Engineer: The target is a DUF427 domain-containing protein: MTLHDSRKPPGPDHPIAIEPNPKRVQVRFAGRVIADSRQALVLREASYPPVQYVPRGDVDMAALERSRHATTCPYKGEASYFTLNHAGQRAENAVWSYEHPHPAVAAIAGHLAFYPDRVESIEES

The starting binder is a nanobody: QLQLVESGGGLVQAGGSMRLSCAASRNIKNYLVGWHRQAPGKQRELVAKIIGDKIDYADSVKGRFTISRDNTKNTVYLQMNSLKVEDTAVYYCAADEYGNSLDYWGQGTQVTVSS

The two are predicted to dock like this:
């Protein structure tokens, strides 16, 4: 099965908005704070839940291992994935990044996002 | 991870009705869930999708098919009315968690519409 190659721009029928999150975002996994940022972005896409995109520099990359898994979003581009591994606990493909996002969402380049059900917590304070 | 199982397919005469079910292994409230179909020799195409309160249909099925969701049963349905021979296909349920891509697919259920 081959996905279509066409890029789809965001619009009224599939809006995407990206804004700075003024709050502190902390991600915890297996008792460890693996991301801690005051510079996260909030991505709001269509009717999906909001997603916190954390600058890579604010993520403890030692807890992440790059995965061979990848997905393609017609609106955002190709997502690469990381697996969390800490303290004997493993969460496969729990972290994603659009390393070369489409121009409409260029702001999330260099940022990582976390699946809420694959980490201990994602807190805003 | 999330598993999807389709059921409800079979043989039906043109003009008839059929309801497909997509049972999920866990809560799918915040997922985009869609029905896709693939006829022999054709590419897989989107038929209907639902996320939150938003529903979209392919033009070829609008007015005849209805997608719905029962979050208490972790199930998405496709009610297919006024079936045509050209609706014959394998129907797949697919889900998308945070807008990254359709990462979860069922095995499919055959729908055959006889004239």
């Amino acid at each position: 099965m081959t996905l279509h190659d066409s890029r789809k721009p965001p619009g009224p029928d599939h809006p995407i908005a990206i804004e700075p999150n003024p709050k502190r975002v902390q991600v915890r996994f297996a008792g460890r704070v693996i991301a801690d940022s005051r510079q996260a972005l909030v991505l709001r896409e269509a009717s999906y839940p909001p997603v916190q995109y954390v600058p890579r520099g604010d993520v403890d990359m030692a807890a992440l291992e790059r995965s061979r898994h990848a997905t393609t979003c017609p609106y955002k581009g190709e997502a690469s994935y990381f697996t969390l591994n800490h303290a004997g606990q493993r969460a496969e493909n729990a972290v994603w990044s659009y390393e070369h996002p489409h121009p409409a969402v260029a702001a999330i380049a260099g940022h990582l996002a976390f699946y809420p059900d694959r980490v201990e917590s994602i807190e805003e304070s | 991870q999330l598993q999807l199982v389709e059921s409800g397919g079979g043989l039906v005469q043109a003009g008839g009705s059929m309801r497909l079910s997509c049972a999920a292994s866990r809560n799918i409230k915040n997922y985009l869930v869609g029905w896709h179909r693939q006829a022999p020799g054709k590419q897989r195409e989107l038929v209907a999708k639902i996320i939150g309160d938003k529903i979209d249909y392919a033009d070829s099925v609008k007015g005849r098919f209805t997608i719905s969701r029962d979050n208490t049963k972790n199930t998405v349905y496709l009610q297919m009315n006024s079936l045509k021979v050209e609706d014959t296909a394998v129907y797949y349920c697919a889900a998308d968690e945070y807008g990254n891509s359709l990462d979860y697919w069922g095995q499919g259920t055959q729908v055959t519409v006889s004239s």

How does it sit?

Analyst: Every structure and binding effect here is computed, not measured. Numbering runs sequentially along each chain, with no antibody scheme. CDR3 supplies most of the interface: binder Y98 lies against target P49, W96, Y115 and P116, while binder N100 hydrogen-bonds to target W96, Y98 and Y115. Binder L32 in CDR1, I51 in CDR2 and D96 in CDR3 gather around target Y48.

Engineer: What does E97->Q do in CDR3?

Analyst: Binder E97 rests against target Y115 and forms a salt bridge with R118. With glutamine, computed binding goes up, and this variant becomes the running best. Q97 touches target P49 instead, and binder N100 loses its hydrogen bond to target W96. These contacts don't readily explain the gain.

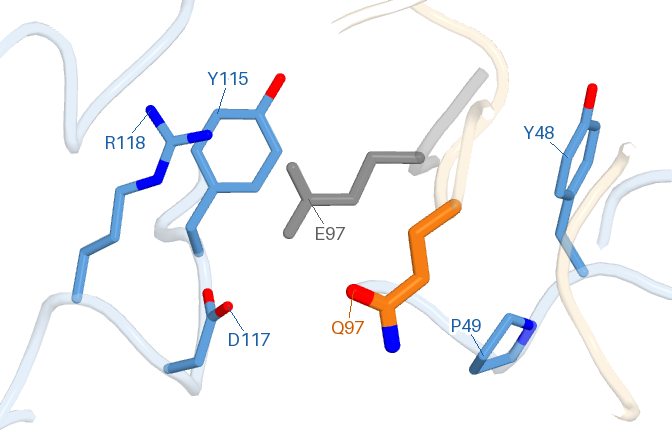
E97->Q is shown near target P49, Y115 and R118, with the old side chain gray, the new one orange and target residues blue. Each close-up shows one of several predicted models, with close polar atoms joined by dashes; a bond that most other predictions lack is treated as absent in the text.

Engineer: And N30->Y with N100->H?

Analyst: Binder N30, in CDR1, touches target P49; N100 lies against target W96 and hydrogen-bonds to T71, Y98 and Y115. Predicted affinity is much lower. Y30 still meets P49, while H100 contacts target W96 and Y115 but trades the old hydrogen bonds for one to Y81. That trade may be costly, though neither substitution is isolated.

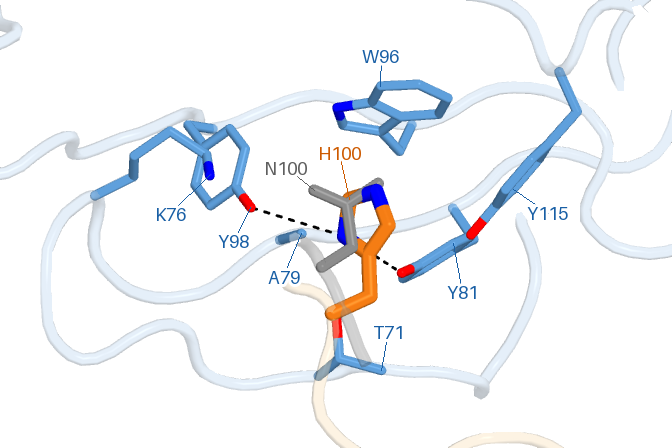
N100->H is shown among target T71, Y81, W96, Y98 and Y115.

Engineer: How about I51->V and Y98->G?

Analyst: Binder I51 touches target S47 and Y48, and binder Y98 covers target P49, V51, W96, Y115 and P116. Computed binding goes down sharply, and no reliable placement emerges. Glycine probably leaves that hydrophobic patch uncovered, although the valine could contribute.

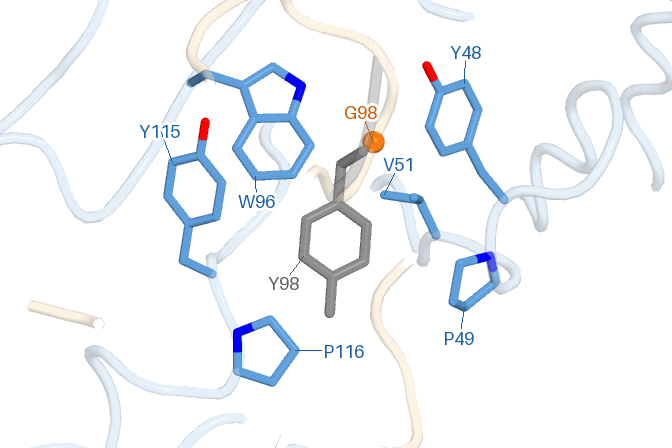
Y98->G is shown with target P49, V51, W96, Y115 and P116.

Engineer: What of N30->T with S101->G?

Analyst: Binder N30 meets target P49, and S101 in CDR3 meets target T71. Predicted affinity is about the same, so neither substitution is kept. T30 retains P49, G101 only grazes target T72, and binder N100 regains its hydrogen bond to target W96. The serine side chain looks dispensable.

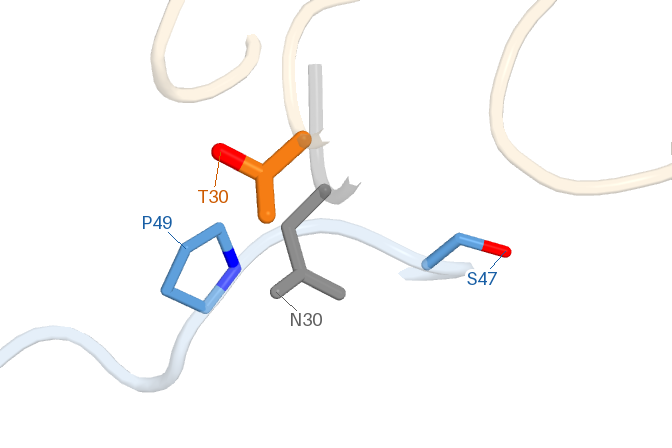
N30->T is shown beside target S47 and P49.

Engineer: And Y98->R alone?

Analyst: The binder's tyrosine covers the patch around target P49 and W96. Arginine sends computed binding far down, leaving no dependable bound arrangement. Its charged tip probably suits this largely nonpolar surface poorly, since burying a charge means stripping away its water.

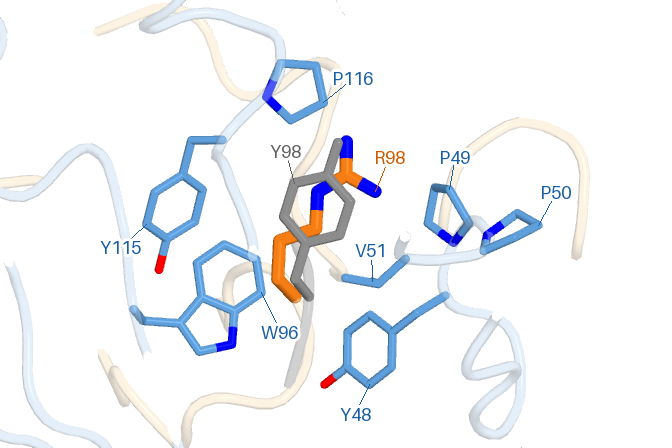
Y98->R is shown with target P49, V51, W96 and Y115.

Engineer: What happens with N30->T, L32->A, I51->L and L102->P?

Analyst: Binder N30 touches target P49, L32 target Y48, and I51 target S47 and Y48; L102 in CDR3 has no lasting contact. Predicted affinity is higher, and all four enter the running best. Their partners are unchanged, while binder N100 gains a hydrogen bond to target W96 and loses its backbone bond to T71. The fit around Y48 may improve, or proline may stiffen CDR3, but the credit can't be divided.

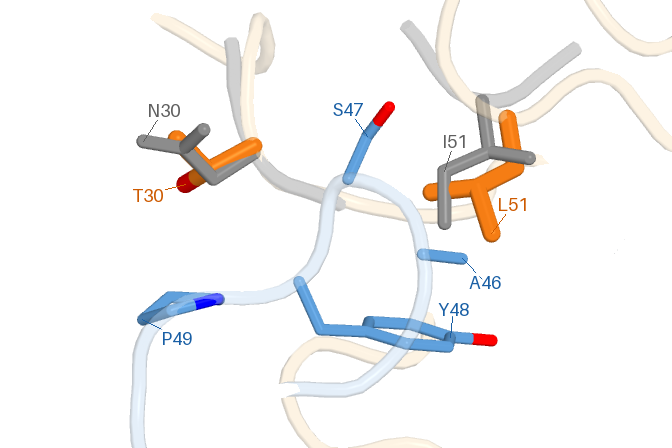
I51->L and N30->T are shown along target A46, S47, Y48 and P49.

Engineer: What about A32->W, Q97->W and D103->I?

Analyst: Binder A32 touches target Y48, and Q97 target P49. D103, in CDR3, contacts and hydrogen-bonds to target Y115 and pairs with R118. Computed binding goes down steeply, and the complex can't be placed with confidence. Two tryptophans may crowd the interface, and isoleucine can't replace aspartate's polar bonds.

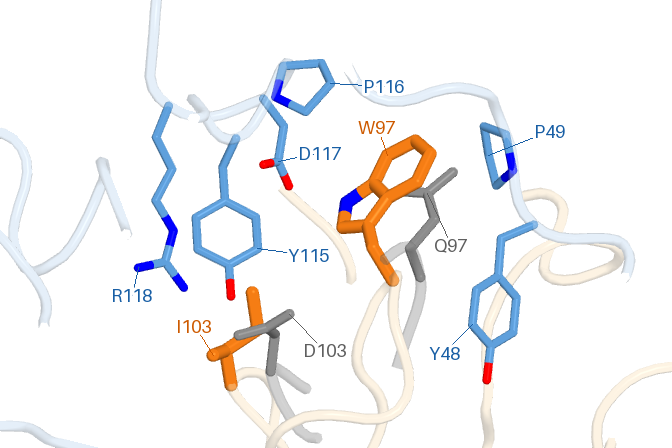
Q97->W and D103->I are shown near target P49, Y115 and R118.

Engineer: And K54->V, Y98->N and S101->D?

Analyst: Binder K54, in CDR2, skims target D13, H14 and Y75; binder Y98 covers the hydrophobic patch, and S101 touches target T71. Predicted affinity is lower. The binder shifts: V54 grazes target S47, N98 hydrogen-bonds to target K76, Y81 and Y115, and D101 to the backbone of target T72. The new bonds apparently don't repay the reduced coverage of the patch.

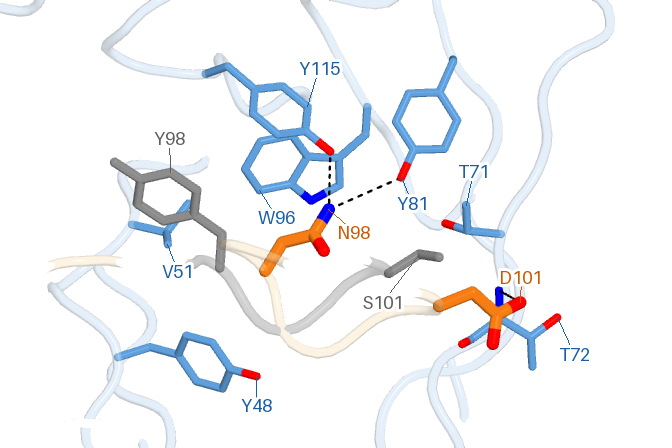
Y98->N and S101->D are shown with target T71, T72, Y81, W96 and Y115.

Engineer: How do I55->T and D103->E fare?

Analyst: Binder I55, in CDR2, has no regular partner, while D103 engages target Y115 and R118. Computed binding goes up, making this the running best. T55 stays free, and E103 rests on Y115 without the earlier polar bonds. Salt bridges appear from binder K54 to target D13 and from binder D56 to target K8, so the benefit may be indirect.

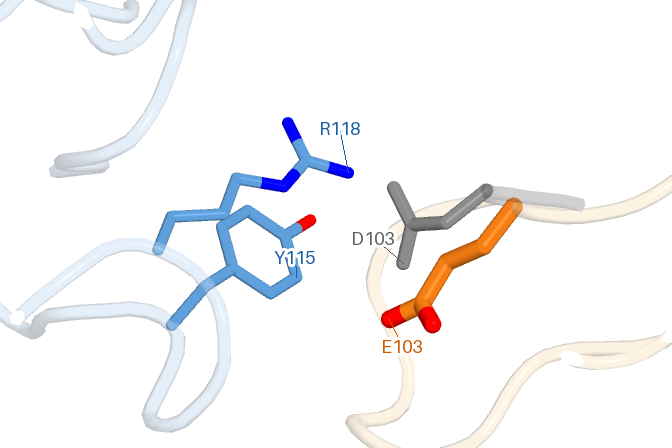
D103->E is shown beside target Y115 and R118.

Engineer: What about T30->N, D96->Y, Y98->N and N100->L?

Analyst: Binder T30 touches target P49, D96 hydrogen-bonds to target Y48, and binder Y98 and N100 both engage target W96 and Y115. This variant's predicted affinity is far lower, with no trustworthy docking geometry. It plausibly sacrifices nonpolar coverage and hydrogen bonds at once.

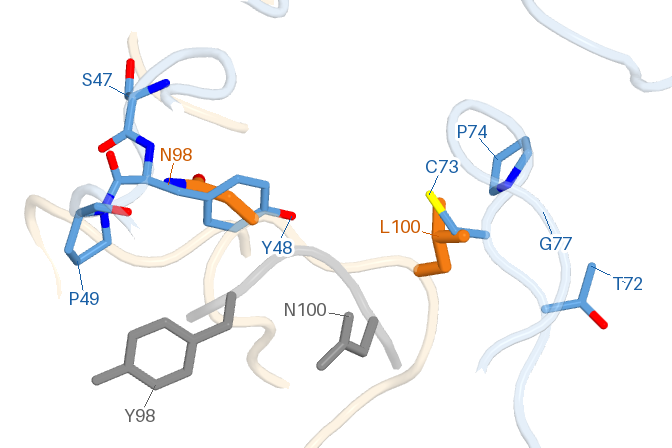
N100->L and Y98->N are laid onto the earlier design's pose, near target Y48, P49, T72 and C73.

Engineer: And D56->T, Y98->L and S101->G?

Analyst: Binder D56, in CDR2, pairs with target K8; binder Y98 covers target P49, W96, Y115 and P116; S101 touches target T71. Predicted affinity is higher, and all three are carried forward. L98 fits against target P49, V51, W96 and Y115, while T56 and G101 make no persistent contacts. Binder R26 gains a salt bridge to target D117, and N100 recovers its backbone bond to target T71. The patch seems not to require an aromatic ring, though leucine's own share is unresolved.

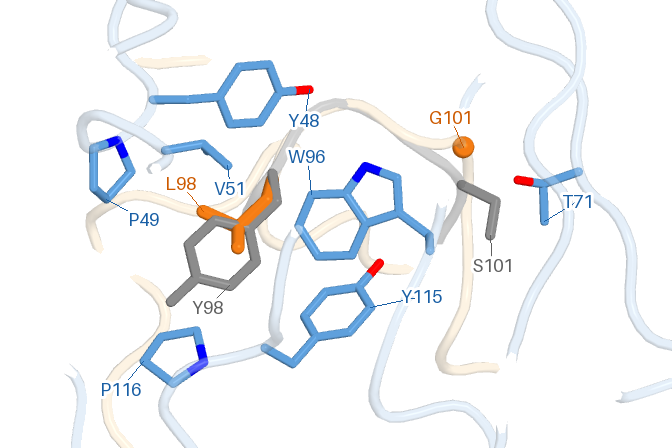
Y98->L and S101->G are shown with target P49, V51, T71, W96 and Y115.

Engineer: What do E103->V and Y104->Q do?

Analyst: In the running best, binder E103 hydrogen-bonds to target Y81 and Y115, and its CDR3 neighbour Y104 to target R118. Computed binding goes a long way down. Neither replacement holds a contact, and binder R26 ends up near the similarly charged target R118. Lost bonds and repulsion could both matter.

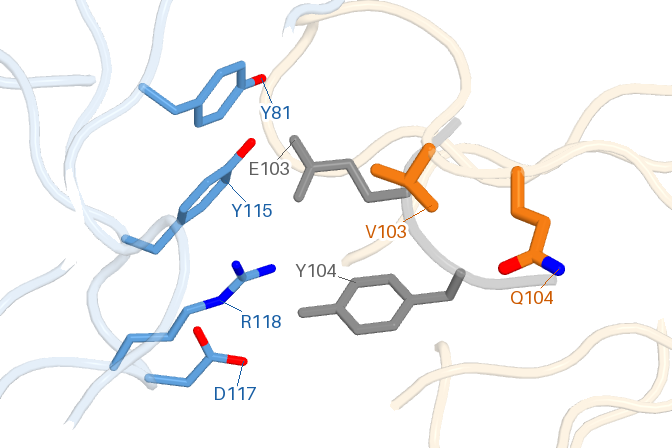
E103->V and Y104->Q are shown near target Y81, Y115, D117 and R118.

Engineer: How about R26->L, D96->E and L98->I?

Analyst: Binder R26, in CDR1, pairs with target D117, D96 bonds to target Y48, and L98 covers the hydrophobic patch. The result is much lower predicted affinity. E96 keeps its bond, but L26 loses the salt bridge and I98 misses target P49. Binder Y104 also switches from target R118 to D117. The missing charge or isoleucine's different branching may be responsible.

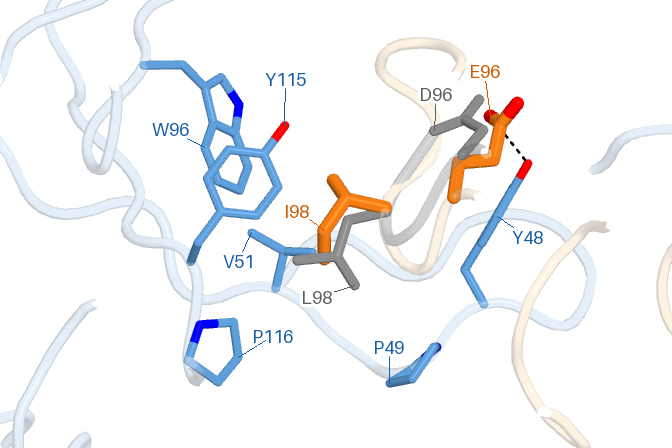
L98->I and D96->E are shown with target Y48, P49, V51, W96 and Y115.

Engineer: And N100->G by itself?

Analyst: Binder N100 lies against target W96, bonding to target Y98 and Y115 through its side chain and to T71 through its backbone. With glycine, computed binding goes down heavily and the binder's position becomes uncertain. This suggests the amide is an anchor, though added loop flexibility could also hurt.

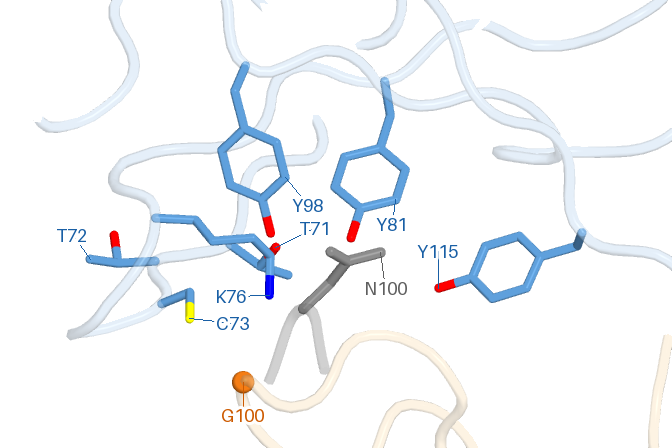
N100->G is shown among target T71, Y81, Y98 and Y115.

Engineer: What of A32->F, N100->V and Y104->D?

Analyst: Binder A32 touches target Y48, N100 bonds to those same two tyrosines, and Y104 to target R118. Predicted affinity comes out far lower. F32 still meets Y48, and D104 has no stable partner. V100 keeps the backbone bond and touches target W96 and Y98, but its side chain can't hydrogen-bond. Lost polar contacts are a likely cause.

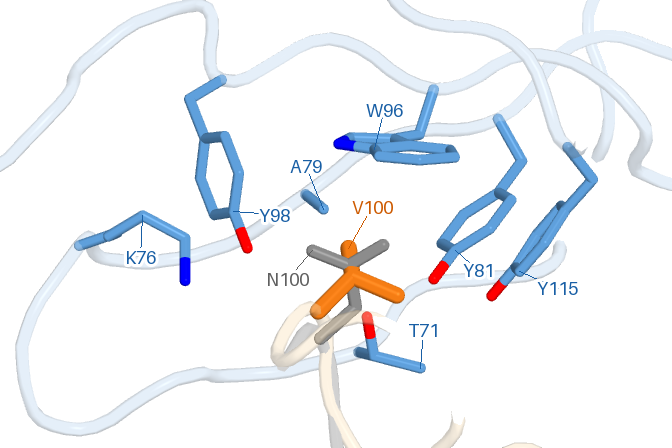
N100->V is shown with target T71, W96, Y98 and Y115.

Engineer: What about restoring starting residues with T30->N, A32->L, Q97->E and L98->Y?

Analyst: Binder T30, A32 and Q97 touch target P49, Y48 and Y115 respectively, and L98 covers the patch. Computed binding goes down markedly. All four restored residues make contact, but binder Y104 loses its bond to target R118, and binder K49 approaches target K8, another positive charge. These indirect changes may explain the decline.

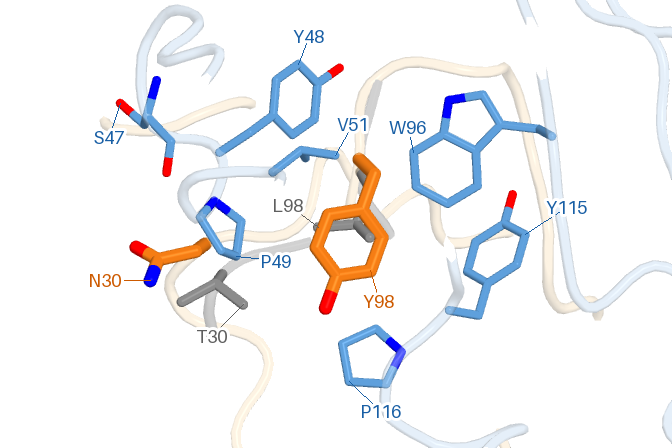
L98->Y and T30->N are shown near target Y48, P49, W96 and Y115.

Engineer: And T56->D?

Analyst: Binder T56 has no consistent partner. Predicted affinity is essentially unchanged, so threonine stays. Aspartate finds no partner either, suggesting that its earlier salt bridge to target K8 is not essential.

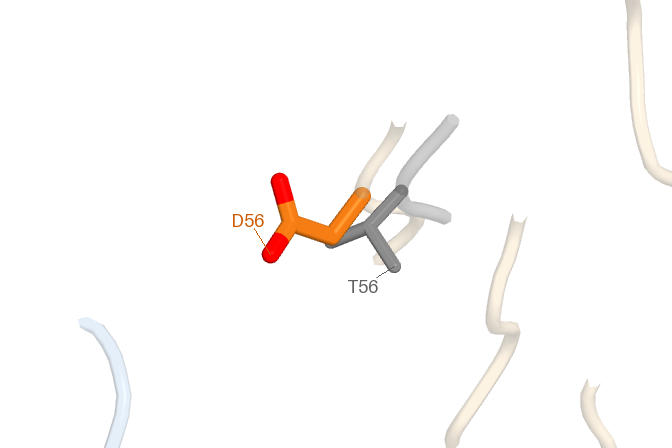
T56->D is shown with no target residue close enough to draw.

Engineer: What does G99->I do?

Analyst: Binder G99, in CDR3, hydrogen-bonds through its backbone to target K76. Computed binding goes down by a wide margin. I99 keeps that bond and adds contacts with target H14, E45 and Y48, yet binder T30 loses target P49 and D96 loses its bond to target Y48. The bulk probably disturbs the neighbouring fit.

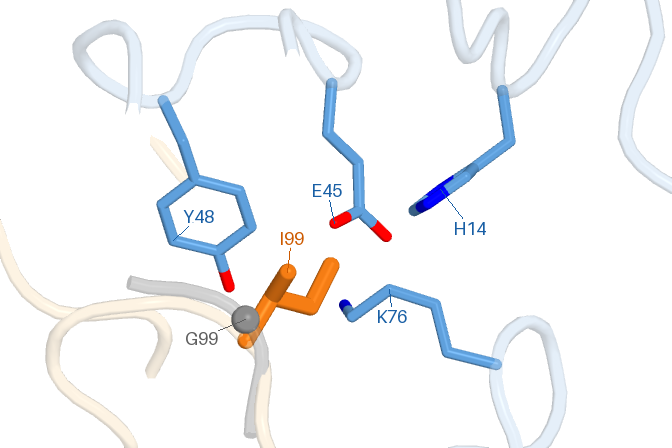
G99->I is shown with target H14, E45, Y48 and K76.

Engineer: Which design is best overall?

Analyst: The variant that adds D56->T, Y98->L and S101->G, which also carries N30->T, L32->A, I51->L, I55->T, E97->Q, L102->P and D103->E. Its predicted affinity is far higher than the starting design's, and its interface is confidently modelled. Its sequence is: QLQLVESGGGLVQAGGSMRLSCAASRNIKTYAVGWHRQAPGKQRELVAKILGDKTTYADSVKGRFTISRDNTKNTVYLQMNSLKVEDTAVYYCAADQLGNGPEYWGQGTQVTVSS

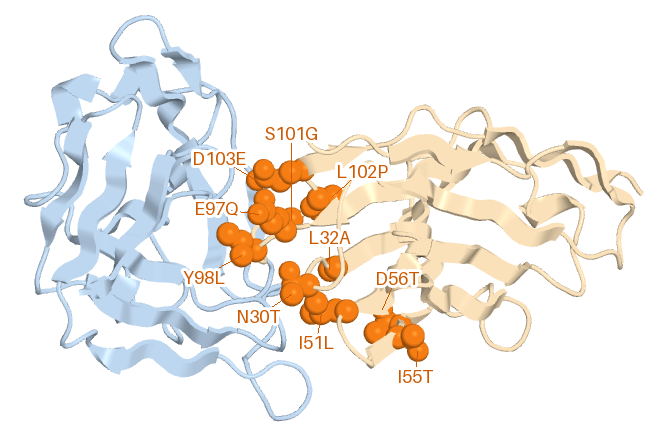
The whole final complex is shown with the target pale blue, the binder pale orange and side chains that differ from the start as orange spheres.

Engineer: So what does this target want from a binder?

Analyst: The predictions favor a CDR3 with a hydrophobic side chain at 98, leucine in the best design, against target P49, V51, W96 and Y115. Beside it they favor glycine at 99, bonding to target K76, and asparagine at 100, bonding to target Y98 and Y115. Neutral glutamine is preferred to glutamate at 97. Single substitutions support the importance of these four positions.

The remaining evidence comes from combined changes and is less certain. It favors modest side chains at binder 30, 32 and 51 around target Y48 and P49, with binder D96 bonding to Y48. It also favors polar partners: binder R26 for target D117, K54 for target D13, E103 for target Y81 and Y115, and Y104 for target R118. Binder 56 and 101 appear tolerant. The predictions argue against arginine or small residues at 98, bulk at 99, losing the amide at 100, and removing the hydrogen bonds at 103 and 104.